Fitting a nanobody to an S1 motif domain

How does a binder cover an oily patch that is ringed with charges of both signs? That is the problem posed by this site on an S1 motif domain-containing protein from a Flavobacteriaceae bacterium. A tryptophan, tyrosines and a methionine lie among acidic and basic side chains, and covering those charges costs them their contact with water. All structures and binding outcomes here come from computation, not measurement.

The target sequence is: MQIKYMQDKKEIKFKGIISGITDWGLYVELEENKCEGMVYIRDLKEDRFVFKESEQALIGRETEKKYRLGDEVFVMVKKTDLVKKHLDFIII

The starting nanobody is: EVQLVESGGGLVQTGDSLRLSCAASGSIEDAYNLAWFRQAPGKQRELVARVDYSGDLDYADFAKVRFTISRDTAKQTVYLQMSSLRPEDTAVYYCAVLLNKKTYWGQGTQVTVSS

Here is the predicted structure of the unmutated complex.
Amino acid sequence: MQIKYMQDKKEIKFKGIISGITDWGLYVELEENKCEGMVYIRDLKEDRFVFKESEQALIGRETEKKYRLGDEVFVMVKKTDLVKKHLDFIII
Amino acid sequence: EVQLVESGGGLVQTGDSLRLSCAASGSIEDAYNLAWFRQAPGKQRELVARVDYSGDLDYADFAKVRFTISRDTAKQTVYLQMSSLRPEDTAVYYCAVLLNKKTYWGQGTQVTVSS
């Protein structure tokens, strides 16, 4: 199971592509193995991000930095749950 | 597709307790997040409490001691137990569910706390 593989990789950096944007955060799909997980808005500490559906982006209120579908990001595993088959990431 | 209906709001006095309920029209067992938000007149909507898929809880600072989010997956219902209510808790309270990458919102229930 891909999530079980990820359970032991918490200190490894992975390259991923933003595959979804929601009011709660970003979905990121890893290039290596196609695992998908969420980066919560609350974990994006560089700014106060808000989701703007009309732009399909998270936008920083102070910096105006944008996270959009298809953007390349680097992440680390934050949390795994094998029973629910979910991953959480943080952006680095 | 999930519809969410909040209930349990009303007019109460400072110090009272209320329990808000949010009934879902379908299964929320696989929800990534379940949450309550609130919006007071002229203010932005703010998170009150959330529970994620693993059972981890997150509360806003104002809610941390006084409010408890819970769920009953057999009844497809999310609860917010509020205690020691204050006038500043006056707001419309919204249930929200993140399921299959889509956020579903209820229409809201009014909570008004008088002095």
């Amino acid at each position: 199971m891909q999530i079980k593989y990820m359970q032991d990789k918490k200190e490894i950096k992975f390259k991923g592509i933003i595959s979804g944007i929601t009011d709660w955060g970003l979905y990121v799909e890893l290039e290596e193995n196609k695992c998908e997980g969420m980066v919560y808005i609350r974990d994006l500490k560089e700014d106060r991000f808000v989701f703007k559906e009309s732009e399909q982006a998270l936008i920083g209120r102070e910096t105006e930095k944008k996270y959009r579908l298809g953007d390349e990001v680097f992440v680390m595993v934050k949390k795994t749950d094998l029973v629910k088959k979910h991953l959480d990431f943080i952006i680095i | 597709e999930v519809q969410l209906v909040e209930s349990g709001g009303g007019l109460v006095q400072t110090g009272d307790s209320l329990r808000l309920s949010c009934a879902a029209s379908g299964s929320i067992e696989d929800a990534y997040n379940l949450a309550w938000f609130r919006q007071a007149p002229g203010k932005q909507r703010e998170l009150v409490a959330r529970v994620d898929y693993s059972g981890d809880l997150d509360y806003a600072d104002f809610a941390k001691v006084r409010f408890t989010i819970s769920r009953d997956t057999a009844k497809q219902t999310v609860y917010l137990q509020m205690s020691s209510l204050r006038p500043e808790d006056t707001a419309v309270y919204y249930c929200a569910v993140l399921l299959n990458k889509k956020t579903y919102w209820g229409q809201g229930t009014q909570v008004t706390v008088s002095s």

Numbering runs sequentially along each chain, with no antibody scheme. Every mutation is in the binder, and each trial is made on and compared with the best design so far, called the reference.

Trial 1. What does Asp52 to Tyr do? This CDR2 aspartate forms a salt bridge with the target's Lys79, close to the like-charged Asp88.

Result: Predicted affinity decreases sharply, and the complex cannot be modelled reliably. In this pose, the position may need its charge or lack room for a ring.

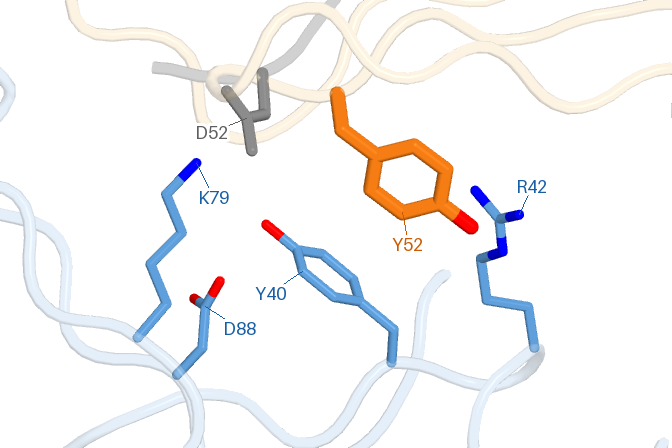
Asp52 to Tyr near the target's Tyr40, Arg42, Lys79 and Asp88, with the old side chain gray, the new one orange and target residues blue. Only one of the repeated predictions is pictured each time, with dashes for its possible hydrogen bonds; only those that persist from model to model count as bonds in the text.

Trial 2. What about Tyr59 to Glu with Ala96 to Val? Tyr59 in CDR2 grazes the target's Arg42, and Ala96 in CDR3 rests against its Trp24.

Result: The predicted effect is negative, with no dependable pose. Valine could crowd the tryptophan, but either mutation may be responsible.

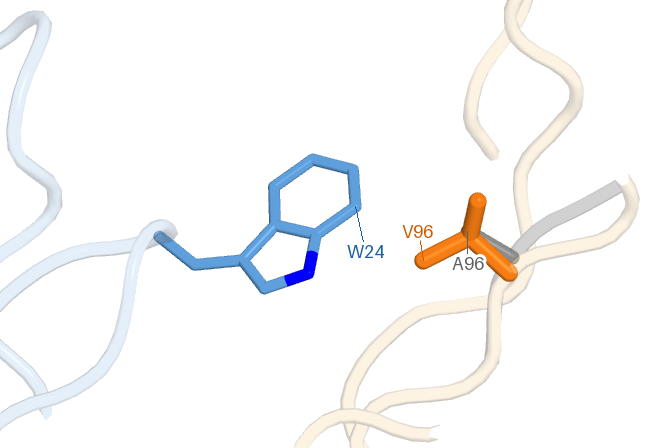
Ala96 to Val beside the target's Trp24.

Trial 3. How does Ser54 to Glu fare? This CDR2 serine hydrogen-bonds to the target's Lys79.

Result: Predicted affinity is about the same. Glu54 makes a salt bridge with Lys79 but sits near the target's negative Asp81, while the binder's Tyr53 loses its hydrogen bond to the target's Asp88. Gains and losses plausibly cancel.

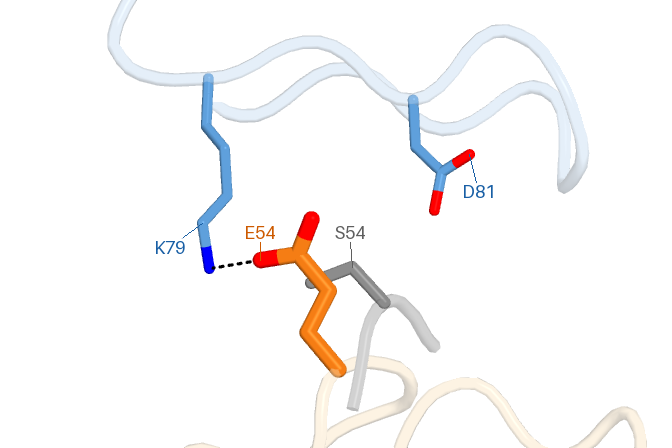
Ser54 to Glu with the target's Lys79 and Asp81.

Trial 4. What happens with Thr103 to Arg? The CDR3 threonine lies against the target's Trp24 and hydrogen-bonds to it.

Result: The mutation is predicted to be very harmful, leaving the binder's placement uncertain. A long, charged chain probably fits poorly where compact threonine meets the ring.

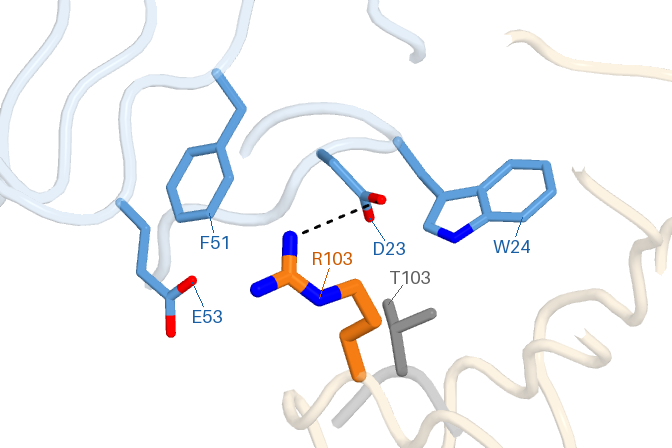
Thr103 to Arg near the target's Asp23, Trp24, Phe51 and Glu53.

Trial 5. And Asp58 to Glu together with Thr103 to Trp? Asp58 in CDR2 forms a salt bridge with the target's Arg42, and Thr103 contacts its Trp24.

Result: Predicted affinity falls steeply, and no reliable pose emerges. Bulk at 103 would fit the previous trial, though the longer acid at 58 may contribute.

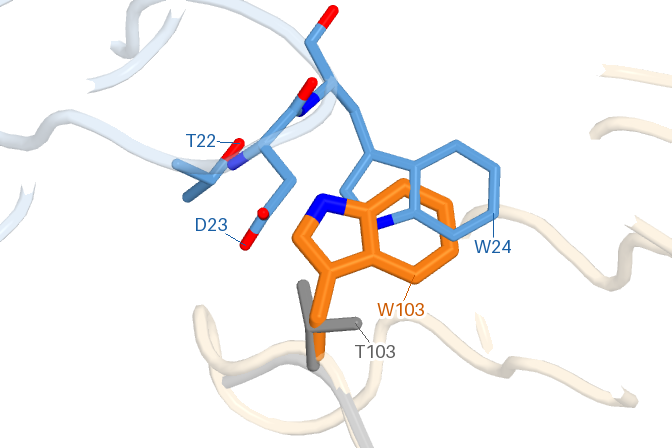
Thr103 to Trp, with the variant laid onto the earlier pose, near the target's Thr22, Asp23 and Trp24.

Trial 6. What does Asp58 to Gln do? It puts a longer, neutral amide in place of the acid paired with the target's Arg42.

Result: The predicted effect is negative, and the pose is uncertain. Glutamine cannot form the salt bridge, a likely cost, although its length could also matter.

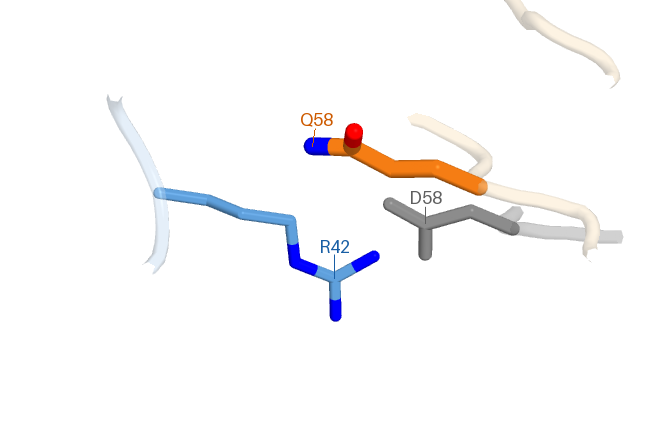
Asp58 to Gln beside the target's Arg42.

Trial 7. How about Arg50 to Ser? This CDR2 arginine lies against the target's Trp24 and Tyr40.

Result: The swap is predicted to be harmless, but no improvement. Serine only brushes Trp24, and the binder's Asn33 no longer rests against Tyr40. Arginine's contacts seem to add little in this pose.

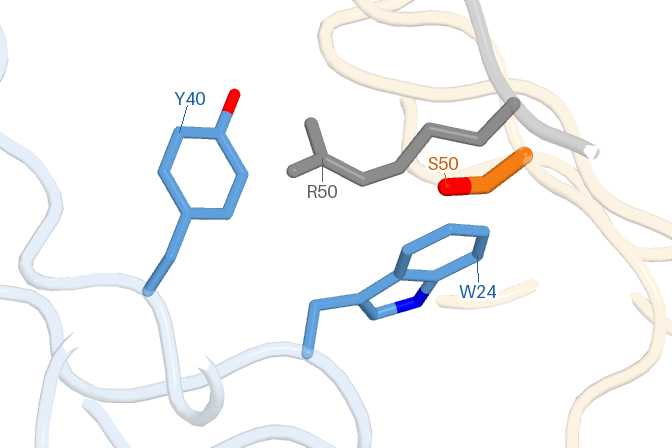
Arg50 to Ser with the target's Trp24 and Tyr40.

Trial 8. What follows from Ile28 to Thr with Leu34 to Met? Neither CDR1 residue makes lasting contact with the target.

Result: Predicted affinity increases greatly, and this design becomes the reference. The pose shifts. The backbones of the binder's Met34 and Val51 now hydrogen-bond to the target's Trp24. The binder's Phe37 meets the target's Asp23, its Asp52 meets Tyr40, and its Tyr32 leaves Met38, His86 and Leu87. Thr28 still has no steady contact, so the benefit may be indirect, perhaps through CDR1's shape. This trial cannot separate the two mutations.

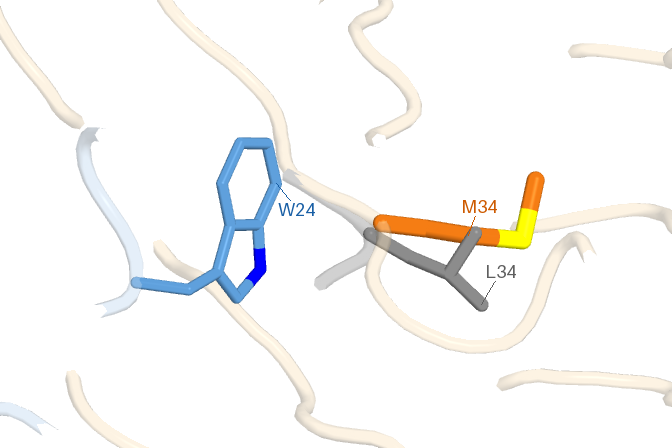
Leu34 to Met beside the target's Trp24, with the old binder laid onto the new pose.

Trial 9. What about Arg50 to Leu with Asp52 to Ala? Arg50 touches the target's Trp24, while Asp52 now lies against its Tyr40 and forms a salt bridge with its Arg42.

Result: The pair is predicted to be harmful. Leu50 reaches Trp24 and Tyr40, but Ala52 hardly meets Tyr40, and the backbone bonds to Trp24 disappear. Losing those may outweigh the new hydrophobic contact, though neither mutation can be singled out.

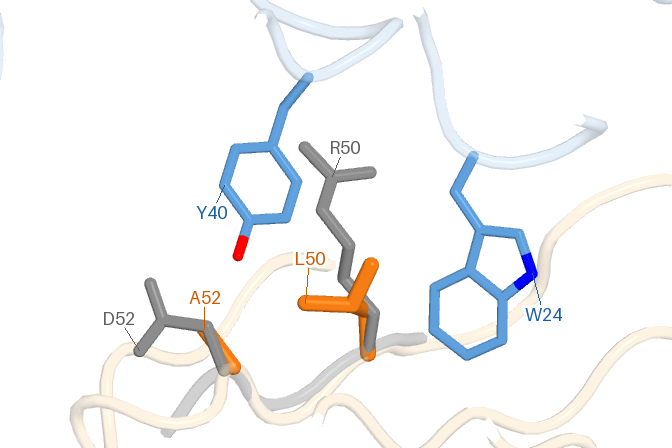
Arg50 to Leu and Asp52 to Ala near the target's Trp24 and Tyr40, with the old binder laid onto the new pose.

Trial 10. How do Val97 to Arg and Thr103 to Gly fare? In CDR3, Val97 skims the target's Trp24 and Thr103 rests against it.

Result: The predicted effect is strongly negative, with no trustworthy pose. Glycine removes a side chain from the ring's edge, and arginine brings bulk and charge. Either could disturb the loop.

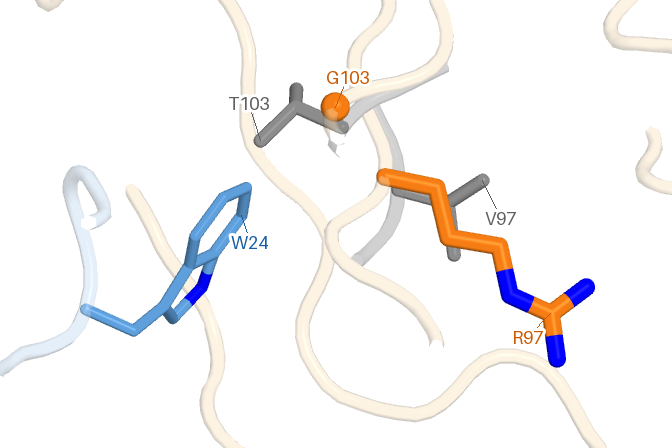
Val97 to Arg and Thr103 to Gly near the target's Trp24, with the variant laid onto the earlier pose.

Trial 11. What does Asp52 to Glu do? It lengthens the acid that contacts the target's Tyr40 and pairs with its Arg42.

Result: Predicted affinity hardly changes. Glu52 lies against both residues without the salt bridge, and the binder's Asn33 regains contact with Tyr40. Surface contact may serve here as well as charge pairing.

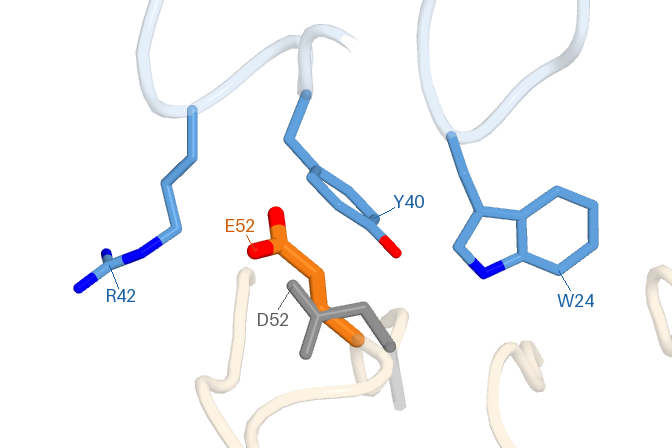
Asp52 to Glu with the target's Trp24, Tyr40 and Arg42.

Trial 12. What happens with Leu98 to Ile? This CDR3 leucine nestles among the target's Thr22, Trp24 and Met38.

Result: A large decrease in affinity is predicted. Ile98 keeps only Trp24, and the backbone bonds from the binder's Met34 and Val51 are lost. Isoleucine is just as oily but branches nearer the backbone, so shape is the likely cause.

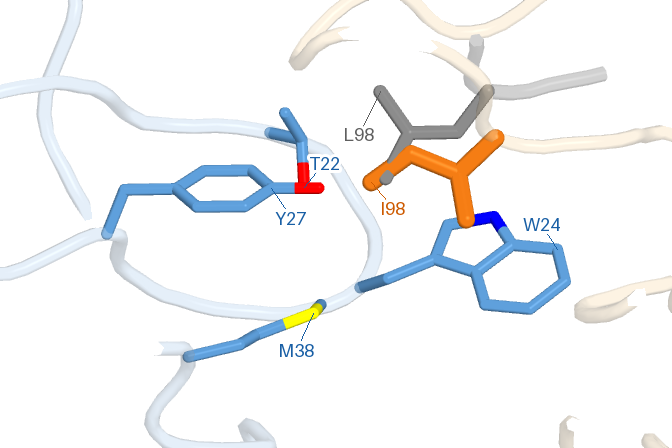
Leu98 to Ile among the target's Thr22, Trp24, Tyr27 and Met38.

Trial 13. What does Asp52 to Tyr do in the current reference? The aspartate sits against the target's Tyr40, paired with its Arg42.

Result: Predicted affinity increases, making this the reference. Tyr52 spans the target's Trp24, Tyr40 and Arg42, a good setting for an aromatic ring. Arg42 gains a salt bridge with the binder's Asp58 and a hydrogen bond with its Leu57 backbone. This mutation was predicted to be very harmful in trial 1, so the shifted pose probably gives the ring a place to fit.

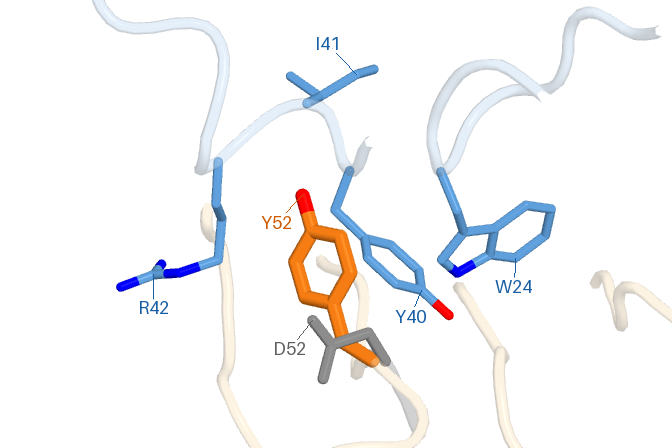
Asp52 to Tyr with the target's Trp24, Tyr40, Ile41 and Arg42.

Trial 14. What about Met34 to Leu, restoring the starting residue? Met34 hydrogen-bonds to the target's Trp24 through its backbone.

Result: The predicted effect is neutral, and Met34 stays. Leucine makes the same backbone bond. This points to Thr28 as the source of trial 8's gain, although Tyr52 has since changed the context.

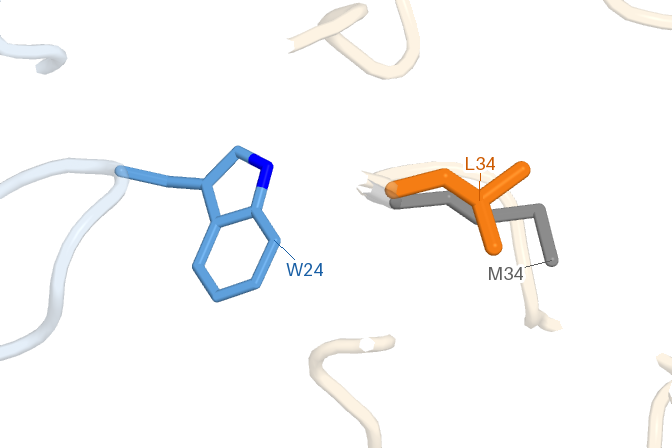
Met34 to Leu beside the target's Trp24.

Trial 15. How does Arg50 to His fare? Arg50 now hydrogen-bonds to the backbone of the target's Asp23 and touches its Trp24 and Ile41.

Result: Predicted affinity decreases. His50 keeps the Asp23 and Trp24 contacts but misses Ile41, and the binder's Asp58 loses its salt bridge with the target's Arg42. Since serine was tolerated before the shift, arginine's reach may matter only in this pose.

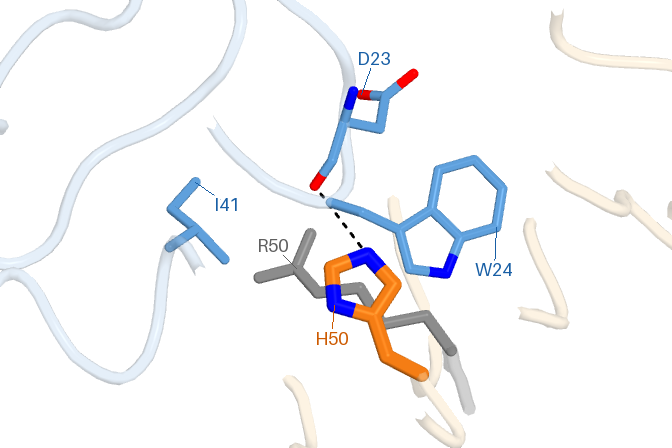
Arg50 to His with the target's Asp23, Trp24 and Ile41.

Trial 16. What follows from Asn33 to Leu? This CDR1 asparagine sits against the target's Trp24.

Result: The mutation is predicted to be very harmful, and the pose becomes unreliable. Earlier designs have Asn33 hydrogen-bonding to the target's Tyr40, so the spot may need a polar group despite its aromatic neighbours.

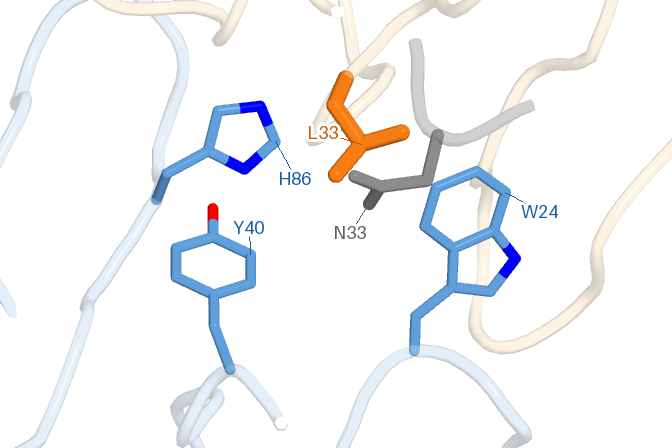
Asn33 to Leu near the target's Trp24, Tyr40 and His86.

Trial 17. What does Ser54 to Asp do? In the current reference, this serine has no lasting target contact.

Result: The predicted effect is positive, and the mutation is kept. Asp54 forms salt bridges with the target's Arg42 and Lys79, apparently outweighing repulsion from its Asp88. The binder's Asn33 regains its hydrogen bond to Tyr40, while its Arg50 leaves Ile41. Glutamate made no difference in trial 3, where it paired with Lys79 alone, so the pose, the shorter chain or both may explain the gain.

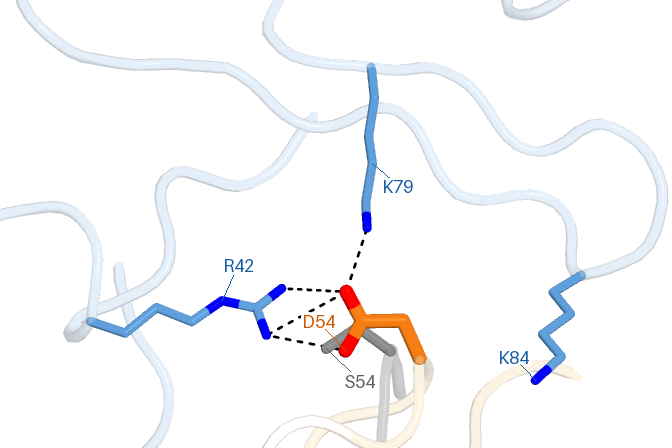
Ser54 to Asp with the target's Arg42, Lys79 and Lys84.

The best design carries Ile28 to Thr, Leu34 to Met, Asp52 to Tyr and Ser54 to Asp. It has a confidently modelled interface and is predicted to bind far better than the start.

Its sequence is: EVQLVESGGGLVQTGDSLRLSCAASGSTEDAYNMAWFRQAPGKQRELVARVYYDGDLDYADFAKVRFTISRDTAKQTVYLQMSSLRPEDTAVYYCAVLLNKKTYWGQGTQVTVSS

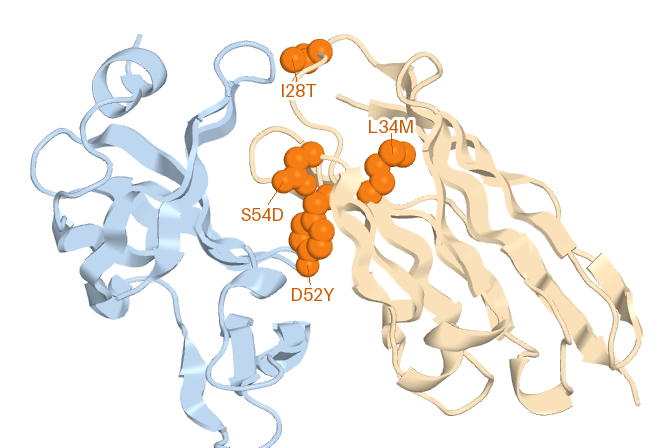
The final complex, with the target pale blue, the binder pale orange and side chains that differ from the start as orange spheres.

What does this target want? The predictions favor a close fit around its Trp24, using the binder's polar Asn33, small Ala35, compact Thr103, long Arg50 and the backbone at 34, where methionine or leucine serves. They favor leucine at 98, reaching the target's Thr22, Trp24, Tyr27 and Met38, and probably threonine at 28, away from the interface. In the shifted pose, tyrosine at 52 covers the target's Trp24, Tyr40 and Arg42.

Around that core, the favored design matches charges: binder Asp54 and Asp56 with the target's Arg42, Asp54 also with Lys79, Asp61 with Arg48, Arg45 with Glu53, and Lys101 with Glu36. The binder's Tyr53 hydrogen-bonds to the target's Lys84 and Asp88. Of these residues, only position 54 was varied.

The predictions argue against isoleucine at 98, leucine at 33, histidine at 50, glutamine at 58 and arginine at 103, and every design that replaced Thr103 fared much worse. They also show that a side chain's value can depend on the pose, so a rejected mutation is worth revisiting once the binder has moved.